# Designing an antibody against the protease Prp

A glutamate on one strand of the target, the ribosomal processing cysteine protease Prp from the Terrabacteria group, sits against the starting antibody's CDR-H2 loop, close to a tyrosine and a valine. All structures and outcomes here are computed predictions, not measurements.

Target: MIEACIRTKRDKIVSYEISGHAESGEYGHDVVCAAVSVLSITTANNIYEMAHIKPVTQMEDGYLYVEIPLSIPEKQGVLAQTLLEAFANSMKAVEKSYGQYITLKFENGGQ

Starting Fv: VH: EVQLVESGGGLVQPGGSLRLSCAASGFTFSSYFMNWVRQAPGKGLEWVSWISFQSQVTYYADSVKGRFTISRDNAKNSLSLQMNSLRDEDTAVYYCARLKYIGPYPVLDVWGQGTTVTVSS VL: DIQMTQSPSSVSASVGDRVTITCRASQGIGKNLAWYQQKPGKAPKFLIYAASSLQSGVPSRFSGSGSGTDFTLTISSLQPEDFATYYCLQYTFTGATFGGGTKVEIK

Computed backbone of the complex, before any changes:
């Protein structure tokens, strides 16, 4: 089971975390692993390349954590949020289509 | 070389406040989630709180929510726990601990020696 | 919200004995379980991650097993330095839960 958590503060996405997306040999699970891996990695890369914000990342085999820095310029923040919201929408679509392989949660990141 | 050192423990009356500190050395502090774990006299370990790399995410045990605040200063390699509205049941040794992922598996791999908080009337 | 039930709460044993400690999770946690050793007056020490994988430097007499909800730590032949309290830990996206601990005492 792939587990994903997207965390918000004051209606802005501040982090996302994914685990269990290492390949298992099961066709349906591995298709979802590939989709989630591409979506999550490319979102972090696009925040860096397009919004010019370097996210803080921890990546291991079957684990990814991405966090937006505390202080970012407002213009770059708007673009980063657009990319993060696109990511969240894509993950919702994956869960809707493949809910037996993935659980997606939205949590508060705290104050 | 990798080291965590807690300080700031002491005796305090119920309803009082205390601020604990944890000094980190020998590793890139900003690359790790940090935790507080406590242990009441003669009792087991209880997880208290954790904080993410850039403080964007914090979580607390239900027993301390609203009273305790975890914080970190990555420039000073320090972790803090502000404890307000202290109660008798908050009496414990408080440990700071580093979270490490070995593959997808989290573990508290480095611990400090602990600092003692005593809440008594 | 995951409860960890650890048993027994204590065990008296002699050097050379086999000691078995169990933890049960209130819901499935896969292999997301670590084992810790704590000696009196000391901080806990990490022994096992992923339910069964030994940390570097941990003696091979320690072993872990289990997946899902039921987990076991075994000390195959107890040594004098193994008299300590042992804890399981489950760590989640929103927090962590220790088992109640098992004190291994000299008989």
């Amino acid at each position: 089971m792939i587990e994903a958590c997207i965390r918000t503060k004051r209606d802005k996405i501040v982090s996302y975390e994914i685990s269990g997306h290492a390949e298992s040999g099961e066709y349906g699970h591995d298709v979802v692993c590939a989709a989630v891996s591409v979506l999550s990695i490319t979102t972090a890369n696009n925040i860096y390349e397009m919004a010019h914000i370097k996210p803080v990342t921890q990546m291991e085999d079957g684990y990814l954590y991405v966090e937006i820095p505390l202080s970012i310029p407002e213009k770059q923040g708007v673009l980063a949020q657009t990319l993060l919201e696109a990511f969240a929408n894509s993950m919702k679509a994956v869960e809707k289509s493949y809910g037996q392989y993935i659980t997606l949660k939205f949590e508060n990141g705290g104050q | 070389e990798v080291q965590l050192v807690e300080s700031g423990g002491g005796l305090v009356q119920p309803g009082g406040s205390l601020r604990l500190s944890c000094a980190a050395s020998g590793f890139t502090f900003s690359s790790y989630f940090m935790n507080w774990v406590r242990q009441a006299p003669g009792k087991g370990l209880e997880w208290v709180s954790w904080i993410s790399f850039q403080s964007q995410v914090t979580y607390y045990a239900d027993s301390v929510k609203g009273r305790f605040t975890i914080s970190r200063d990555n420039a000073k390699n320090s972790l803090s726990l502000q404890m307000n509205s202290l109660r008798d049941e908050d009496t414990a040794v408080y440990y700071c601990a580093r979270l490490k992922y070995i593959g997808p598996y989290p573990v508290l791999d480095v611990w400090g020696q602990g600092t003692t908080v005593t809440v008594s009337s | 919200d995951i409860q960890m039930t650890q048993s027994p709460s204590s065990v008296s044993a002699s050097v050379g004995d086999r000691v078995t400690i169990t933890c049960r999770a209130s819901q499935g946690i896969g292999k997301n379980l670590a084992w810790y050793q704590q000696k009196p007056g000391k901080a806990p020490k990490f022994l096992i991650y992923a339910a069964s994988s030994l940390q570097s430097g941990v003696p091979s007499r320690f072993s872990g097993s289990g997946s899902g909800t039921d987990f076991t730590l075994t000390i195959s032949s107890l040594q004098p330095e193994d008299f300590a309290t042992y804890y399981c830990l489950q760590y989640t996206f929103t927090g962590a839960t220790f088992g109640g601990g098992t004190k291994v005492e000299i008989k």

Numbering is sequential along each chain. Antibody residues are marked heavy or light, and unmarked residues are the target's. The parent is the best design so far.

## CDR-H2 and its neighbours

Heavy Tyr59Thr replaces a ring that grazes Arg7, Glu107 and Asn108. The takeaway: predicted binding deteriorates. Threonine makes no lasting contact, probably because it is too short.

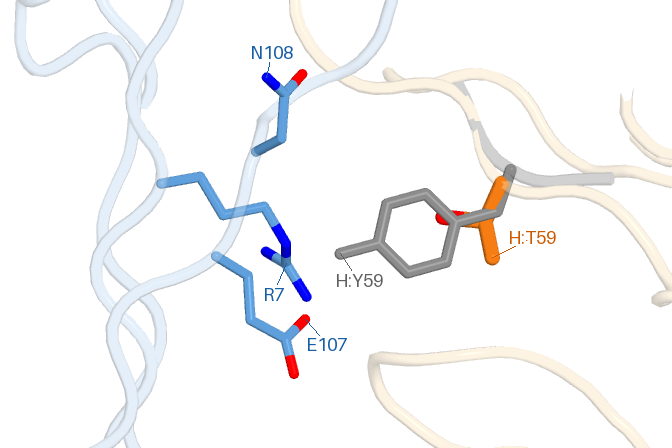
Heavy Tyr59Thr, with the old side chain gray, the new one orange, and target Arg7, Glu107 and Asn108 blue. In every panel, a dashed line is a polar contact in that particular model; the text follows the consensus of the predictions, so the two can differ.

Next come heavy Phe53Tyr and Gln56Trp. The phenylalanine rests on Val56, Gln58 and Tyr65; the glutamine lies against Val14, Glu67 and Leu70, hydrogen-bonding to Lys9 and the Ile68 and Pro69 backbone. Binding drops sharply, per the model. No reliable pose emerges, so crowding is only a guess.

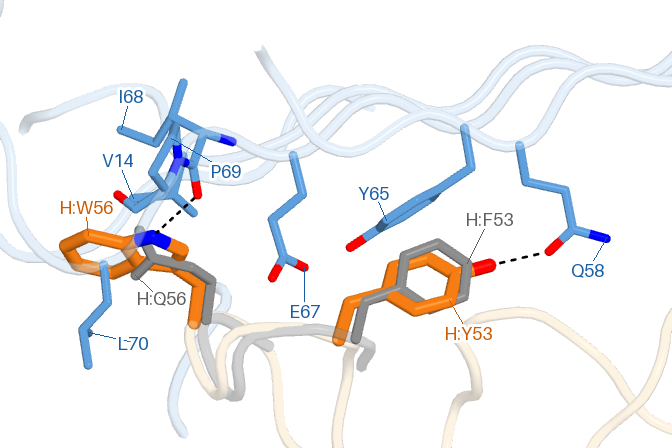
Heavy Phe53Tyr and Gln56Trp near Tyr65, Glu67 and Leu70.

Heavy Phe53Leu changes only that ring over Val56, Gln58 and Tyr65. This variant is predicted to bind tighter and becomes the parent. Leucine keeps Val56 and Tyr65, and both its backbone and that of heavy Gln56 gain hydrogen bonds to Glu67. A smaller hydrophobe may let the loop settle better.

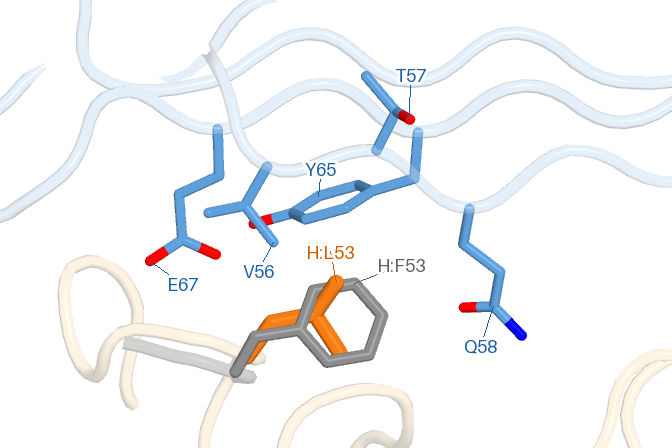
Heavy Phe53Leu near Val56, Tyr65 and Glu67.

Heavy Phe33Met, Gln54Glu and Tyr101Arg alter residues touching, respectively, Tyr65; Val56 and Glu67; and Glu17 and Tyr63. Modelled binding improves, and all three carry forward. Methionine and glutamate preserve the old contacts, while arginine turns a hydrogen bond with Glu17 into a salt bridge. That pairing plausibly helps, though it isn't tested alone.

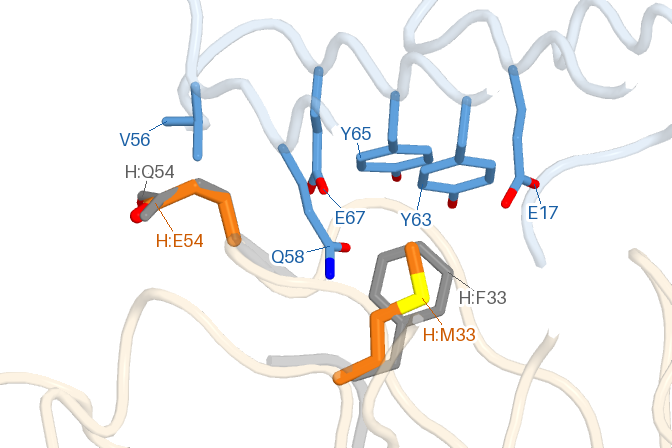
Heavy Gln54Glu and Phe33Met near Val56, Tyr65 and Glu67.

## Across the strands: CDR-H2, CDR-H3 and CDR-L3

Heavy Leu53Gly and Pro104Ala come with light Phe93Trp. The leucine covers Val56 and Tyr65, the proline skims the Asp61 loop, and the phenylalanine spans Glu3, Ala4, Cys5 and Glu17. Computed binding falls steeply. Glycine forfeits the hydrophobic contacts, and tryptophan reaches Lys105 but loses Ala4, Glu17 and a backbone hydrogen bond to Arg7. Either change could be costly.

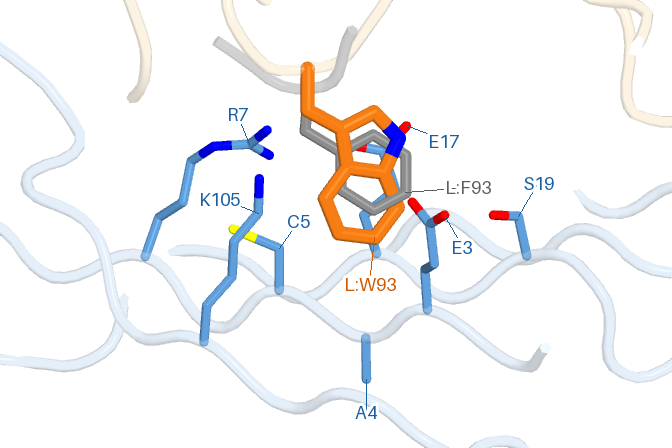
Light Phe93Trp near Glu3, Cys5 and Lys105.

Heavy Leu53Thr, Gln56Ile and Val57Thr rework contacts with Val56 and Tyr65, the Glu67 region, and Arg7 and Gly109, respectively. Against the parent, the variant is predicted to bind far more weakly. Heavy Thr57 adds hydrogen bonds to Ser15 and Tyr65, but heavy Thr53 hardly engages and heavy Ile56 cannot bond to the Ile68 backbone. The gains apparently don't cover the losses.

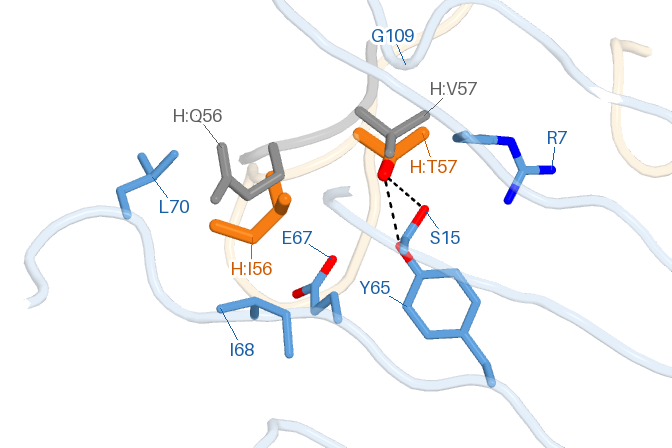
Heavy Gln56Ile and Val57Thr near Ser15, Tyr65 and Ile68.

Heavy Leu53Asn and Gln56Tyr, with light Phe93His, revisit the Tyr65, Glu67 and Cys5 patches. The upshot: predicted binding deteriorates badly. The new tyrosine stays well engaged, but asparagine loses Tyr65 and histidine retains only the backbone bond to Arg7. These polar replacements probably give up useful hydrophobic burial.

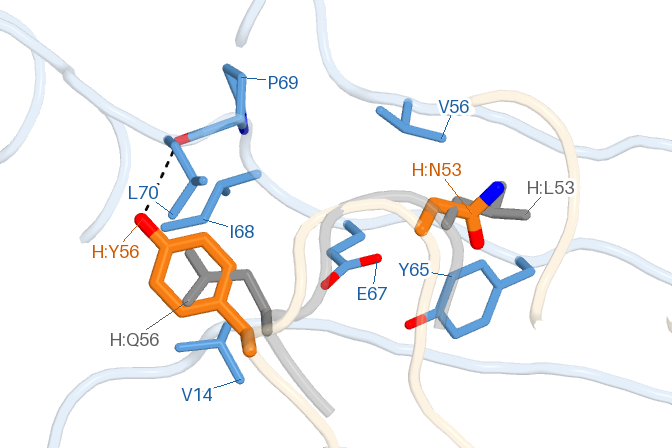
Heavy Gln56Tyr and Leu53Asn near Val56, Tyr65 and Glu67.

Heavy Leu53Phe and Arg101Tyr restore the original residues facing Tyr65 and Glu17, while heavy Thr58Ser changes a residue paired backbone to backbone with Gly109. Binding drops heavily in the model. Serine keeps that pairing, but the Glu17 salt bridge goes, as do backbone bonds from heavy positions 53 and 55 to Glu67. This suggests the reversions are responsible.

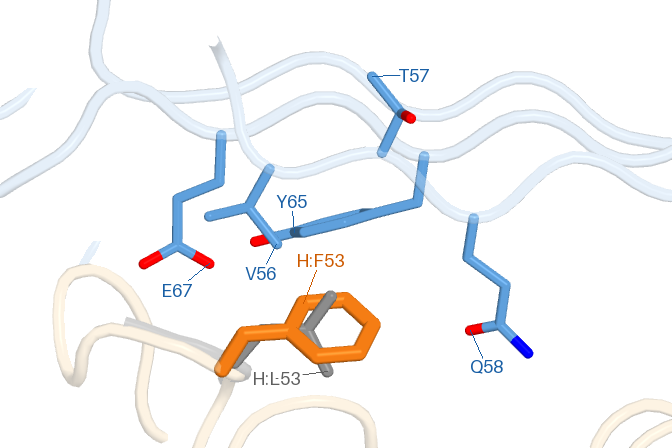
Heavy Leu53Phe near Val56, Gln58 and Tyr65.

Heavy Tyr59Val removes a ring that, in this parent, hydrogen-bonds to Arg7 and the Asn108 backbone; light Phe93Asn removes the ring over Cys5. The variant is expected to bind more weakly. Valine only brushes Arg7, and asparagine loses Glu3, Ala4 and Glu17. Both seem too small for their sites.

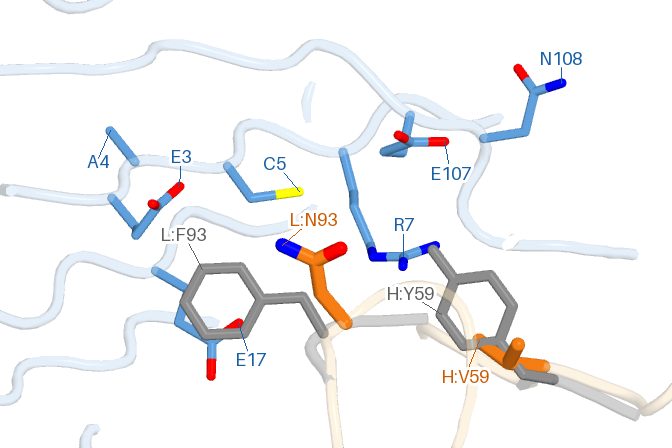
Light Phe93Asn and heavy Tyr59Val near Cys5, Arg7 and Asn108.

## Around the Asp61 loop and Tyr65

Heavy Gly103Asp adds a side chain where glycine lightly meets Glu60, Asp61 and Tyr63. Here, computed binding deteriorates greatly. Aspartate only grazes Asp61, and heavy Ser55 loses its bond to Glu67. Repulsion between acids is plausible, as is a need for glycine's backbone freedom.

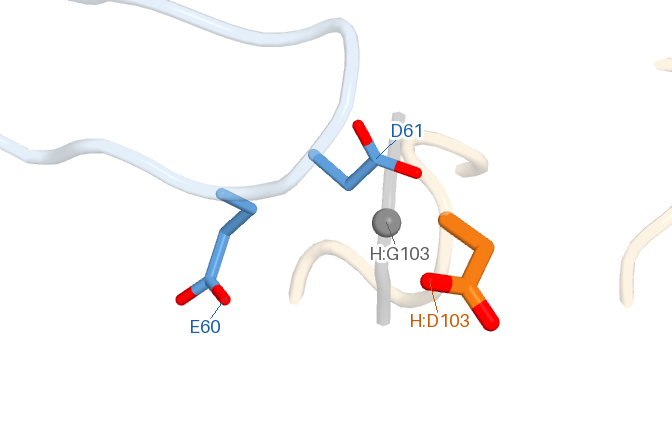
Heavy Gly103Asp near Glu60 and Asp61.

Heavy Ser31Asn and Ser52Thr accompany light Phe93Tyr. The first serine brushes Gln58, the second hydrogen-bonds to Glu67, and the ring covers the Cys5 patch. Binding drops, per the model. Threonine adds contact with Tyr65, and tyrosine loses Ala4 but bonds to Ser19. The contacts don't readily explain the decline.

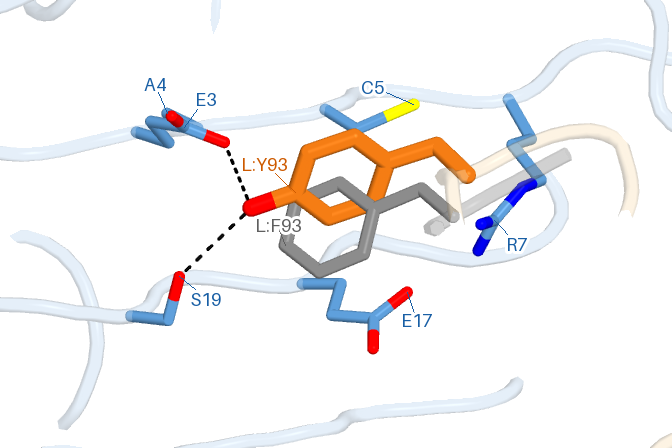
Light Phe93Tyr near Cys5, Glu17 and Ser19.

Heavy Met33Ser and Gly103Lys change the methionine on Tyr65 and the glycine beside the acidic loop. The variant is predicted to bind more weakly than its parent. Serine loses Tyr65, and lysine skims Asp61 without forming a salt bridge. Lost packing or lost flexibility could account for it.

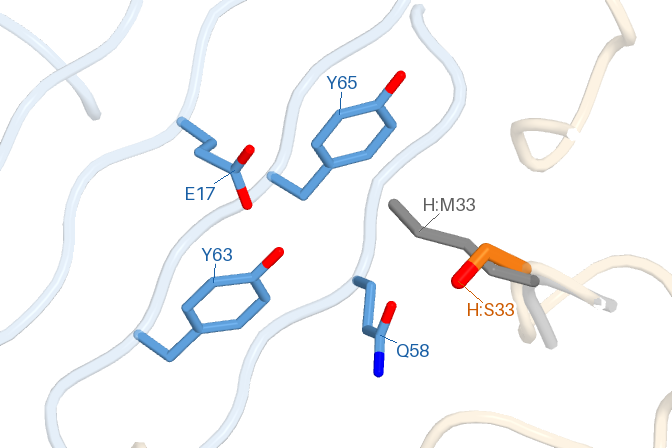
Heavy Met33Ser near Tyr63 and Tyr65.

## The target's C-terminal stretch

Heavy Thr58Arg changes Gly109's backbone partner, and light Tyr91Arg changes a residue with no persistent target contact. The takeaway: predicted binding improves, making this the parent. Heavy Arg58 keeps the pairing and reaches Gln111, while heavy Tyr59 settles against Asn108 and Gly109. Light Arg91 remains unengaged. A closer hold on the tail may explain the gain, though an indirect light-chain effect is possible.

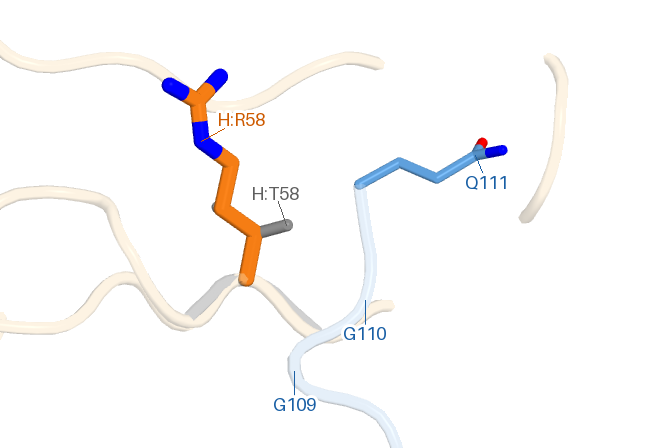
Heavy Thr58Arg near Gly109, Gly110 and Gln111.

Heavy Tyr59Phe takes the hydroxyl off the ring contacting Arg7, Asn108 and Gly109, while light Phe93Tyr adds one to the ring over Cys5. Modelled binding plunges. Heavy Phe59 disengages, and light Tyr93 trades Glu3, Ala4 and Glu17 for Lys105. The heavy-chain hydroxyl probably anchors its ring, but both mutations may contribute.

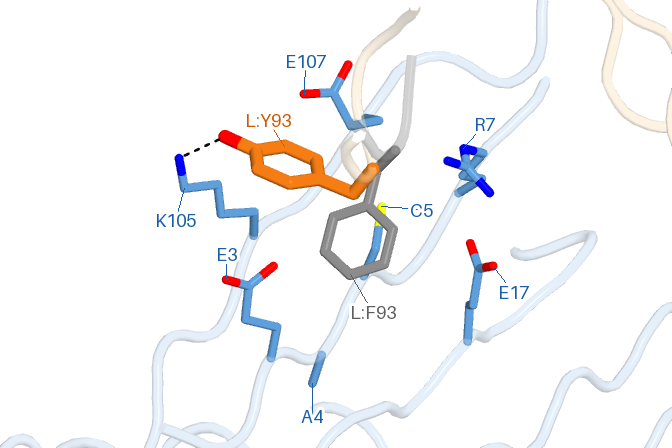
Light Phe93Tyr near Cys5, Arg7 and Lys105.

Heavy Val57Lys and Pro104Ser join light Thr94Tyr. The valine lies on Arg7 and Gly109, the proline skirts Ser19 and the Asp61 loop, and the threonine meets Glu107. The variant is computed to bind much more weakly. Lysine bonds to the Thr8 and Gly109 backbone and tyrosine to Lys105, but heavy Arg58's backbone pairing moves from Gly109 to Gln111. That shift may outweigh the additions.

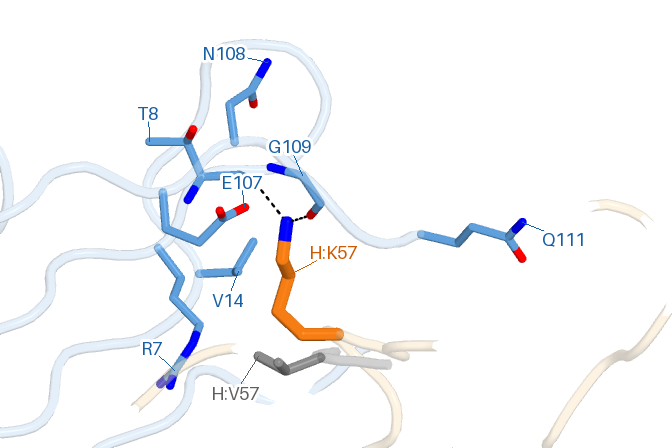
Heavy Val57Lys near Arg7, Thr8 and Gly109.

## The CDR-H2 tip around Glu67

Heavy Gln56Gly removes the side chain spanning Val14 and Glu67 through Leu70, and heavy Val57Ile enlarges the one on Arg7 and Gly109. Predicted binding deteriorates. Isoleucine adds Ser15, but glycine keeps only its backbone bonds, and neighbouring residues lose hold of Glu67. Glutamine likely helps seat the loop.

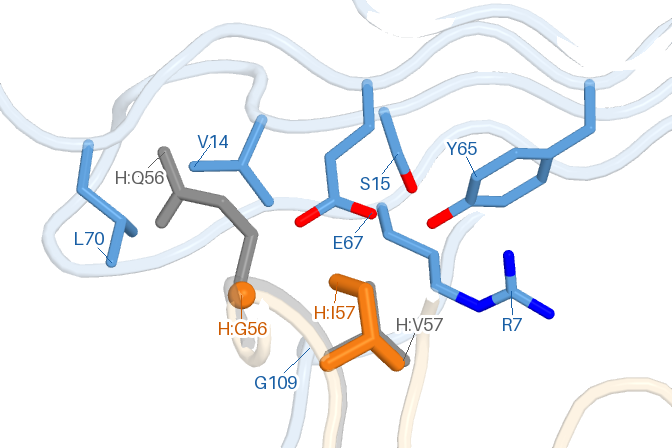
Heavy Gln56Gly and Val57Ile near Val14, Ser15 and Glu67.

Heavy Glu54Thr, Tyr59Asn and Pro104Ile alter contacts with Val56 and Glu67, Arg7 and the tail, and the Asp61 loop's edge, respectively. Binding falls sharply, per the model. Threonine bonds to Glu67 and isoleucine meets Ser19 and Gly62, but asparagine loses Arg7, and heavy positions 53, 55 and 56 lose backbone bonds to Glu67. Those losses probably dominate.

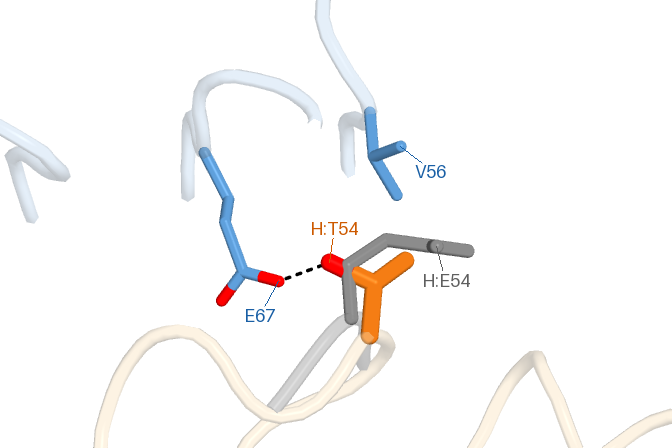
Heavy Glu54Thr near Val56 and Glu67.

Heavy Gln56Tyr and light Phe93Val replace the glutamine bonded to Ile68 and Pro69 and the ring over Cys5. Versus the parent, expected binding is weaker. Tyrosine loses those bonds and Val14, while valine loses Glu3, Ala4 and Glu17. Each appears to fit its patch less completely.

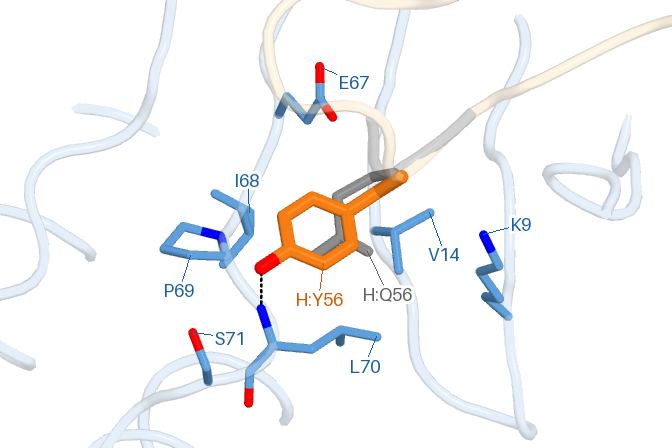
Heavy Gln56Tyr near Glu67, Pro69 and Leu70.

## The whole interface

The best design carries heavy Phe33Met, Phe53Leu, Gln54Glu, Thr58Arg and Tyr101Arg, plus light Tyr91Arg. It has a confidently modelled interface and is predicted to bind far better than the start.

Final Fv: VH: EVQLVESGGGLVQPGGSLRLSCAASGFTFSSYMMNWVRQAPGKGLEWVSWISLESQVRYYADSVKGRFTISRDNAKNSLSLQMNSLRDEDTAVYYCARLKRIGPYPVLDVWGQGTTVTVSS VL: DIQMTQSPSSVSASVGDRVTITCRASQGIGKNLAWYQQKPGKAPKFLIYAASSLQSGVPSRFSGSGSGTDFTLTISSLQPEDFATYYCLQRTFTGATFGGGTKVEIK

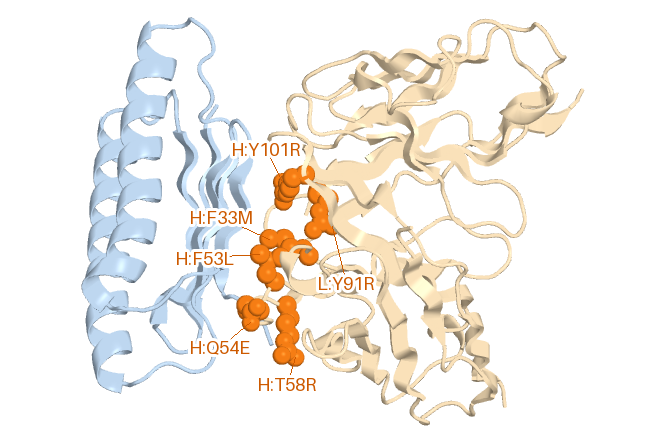
The final complex, with the target pale blue, the binder pale orange and mutated side chains as orange spheres.

The predictions favor a CDR-H2 backbone that hydrogen-bonds to Glu67 and pairs with Gly109. Within that loop, they prefer a medium-sized hydrophobe, leucine, at heavy 53, glutamine's amide at heavy 56, and tyrosine's ring and hydroxyl at heavy 59. Elsewhere they favor phenylalanine at light 93 over Cys5, a hydrophobe at heavy 33 on Tyr65, and arginines at heavy 101 and 58 reaching Glu17 and Gln111. Most of these preferences rest on combined mutations; only heavy Phe53Leu is shown to help alone.

They disfavor aspartate in place of heavy Gly103, small or polar replacements at the hydrophobic contacts, and new side-chain bonds gained at the cost of CDR-H2's backbone bonds.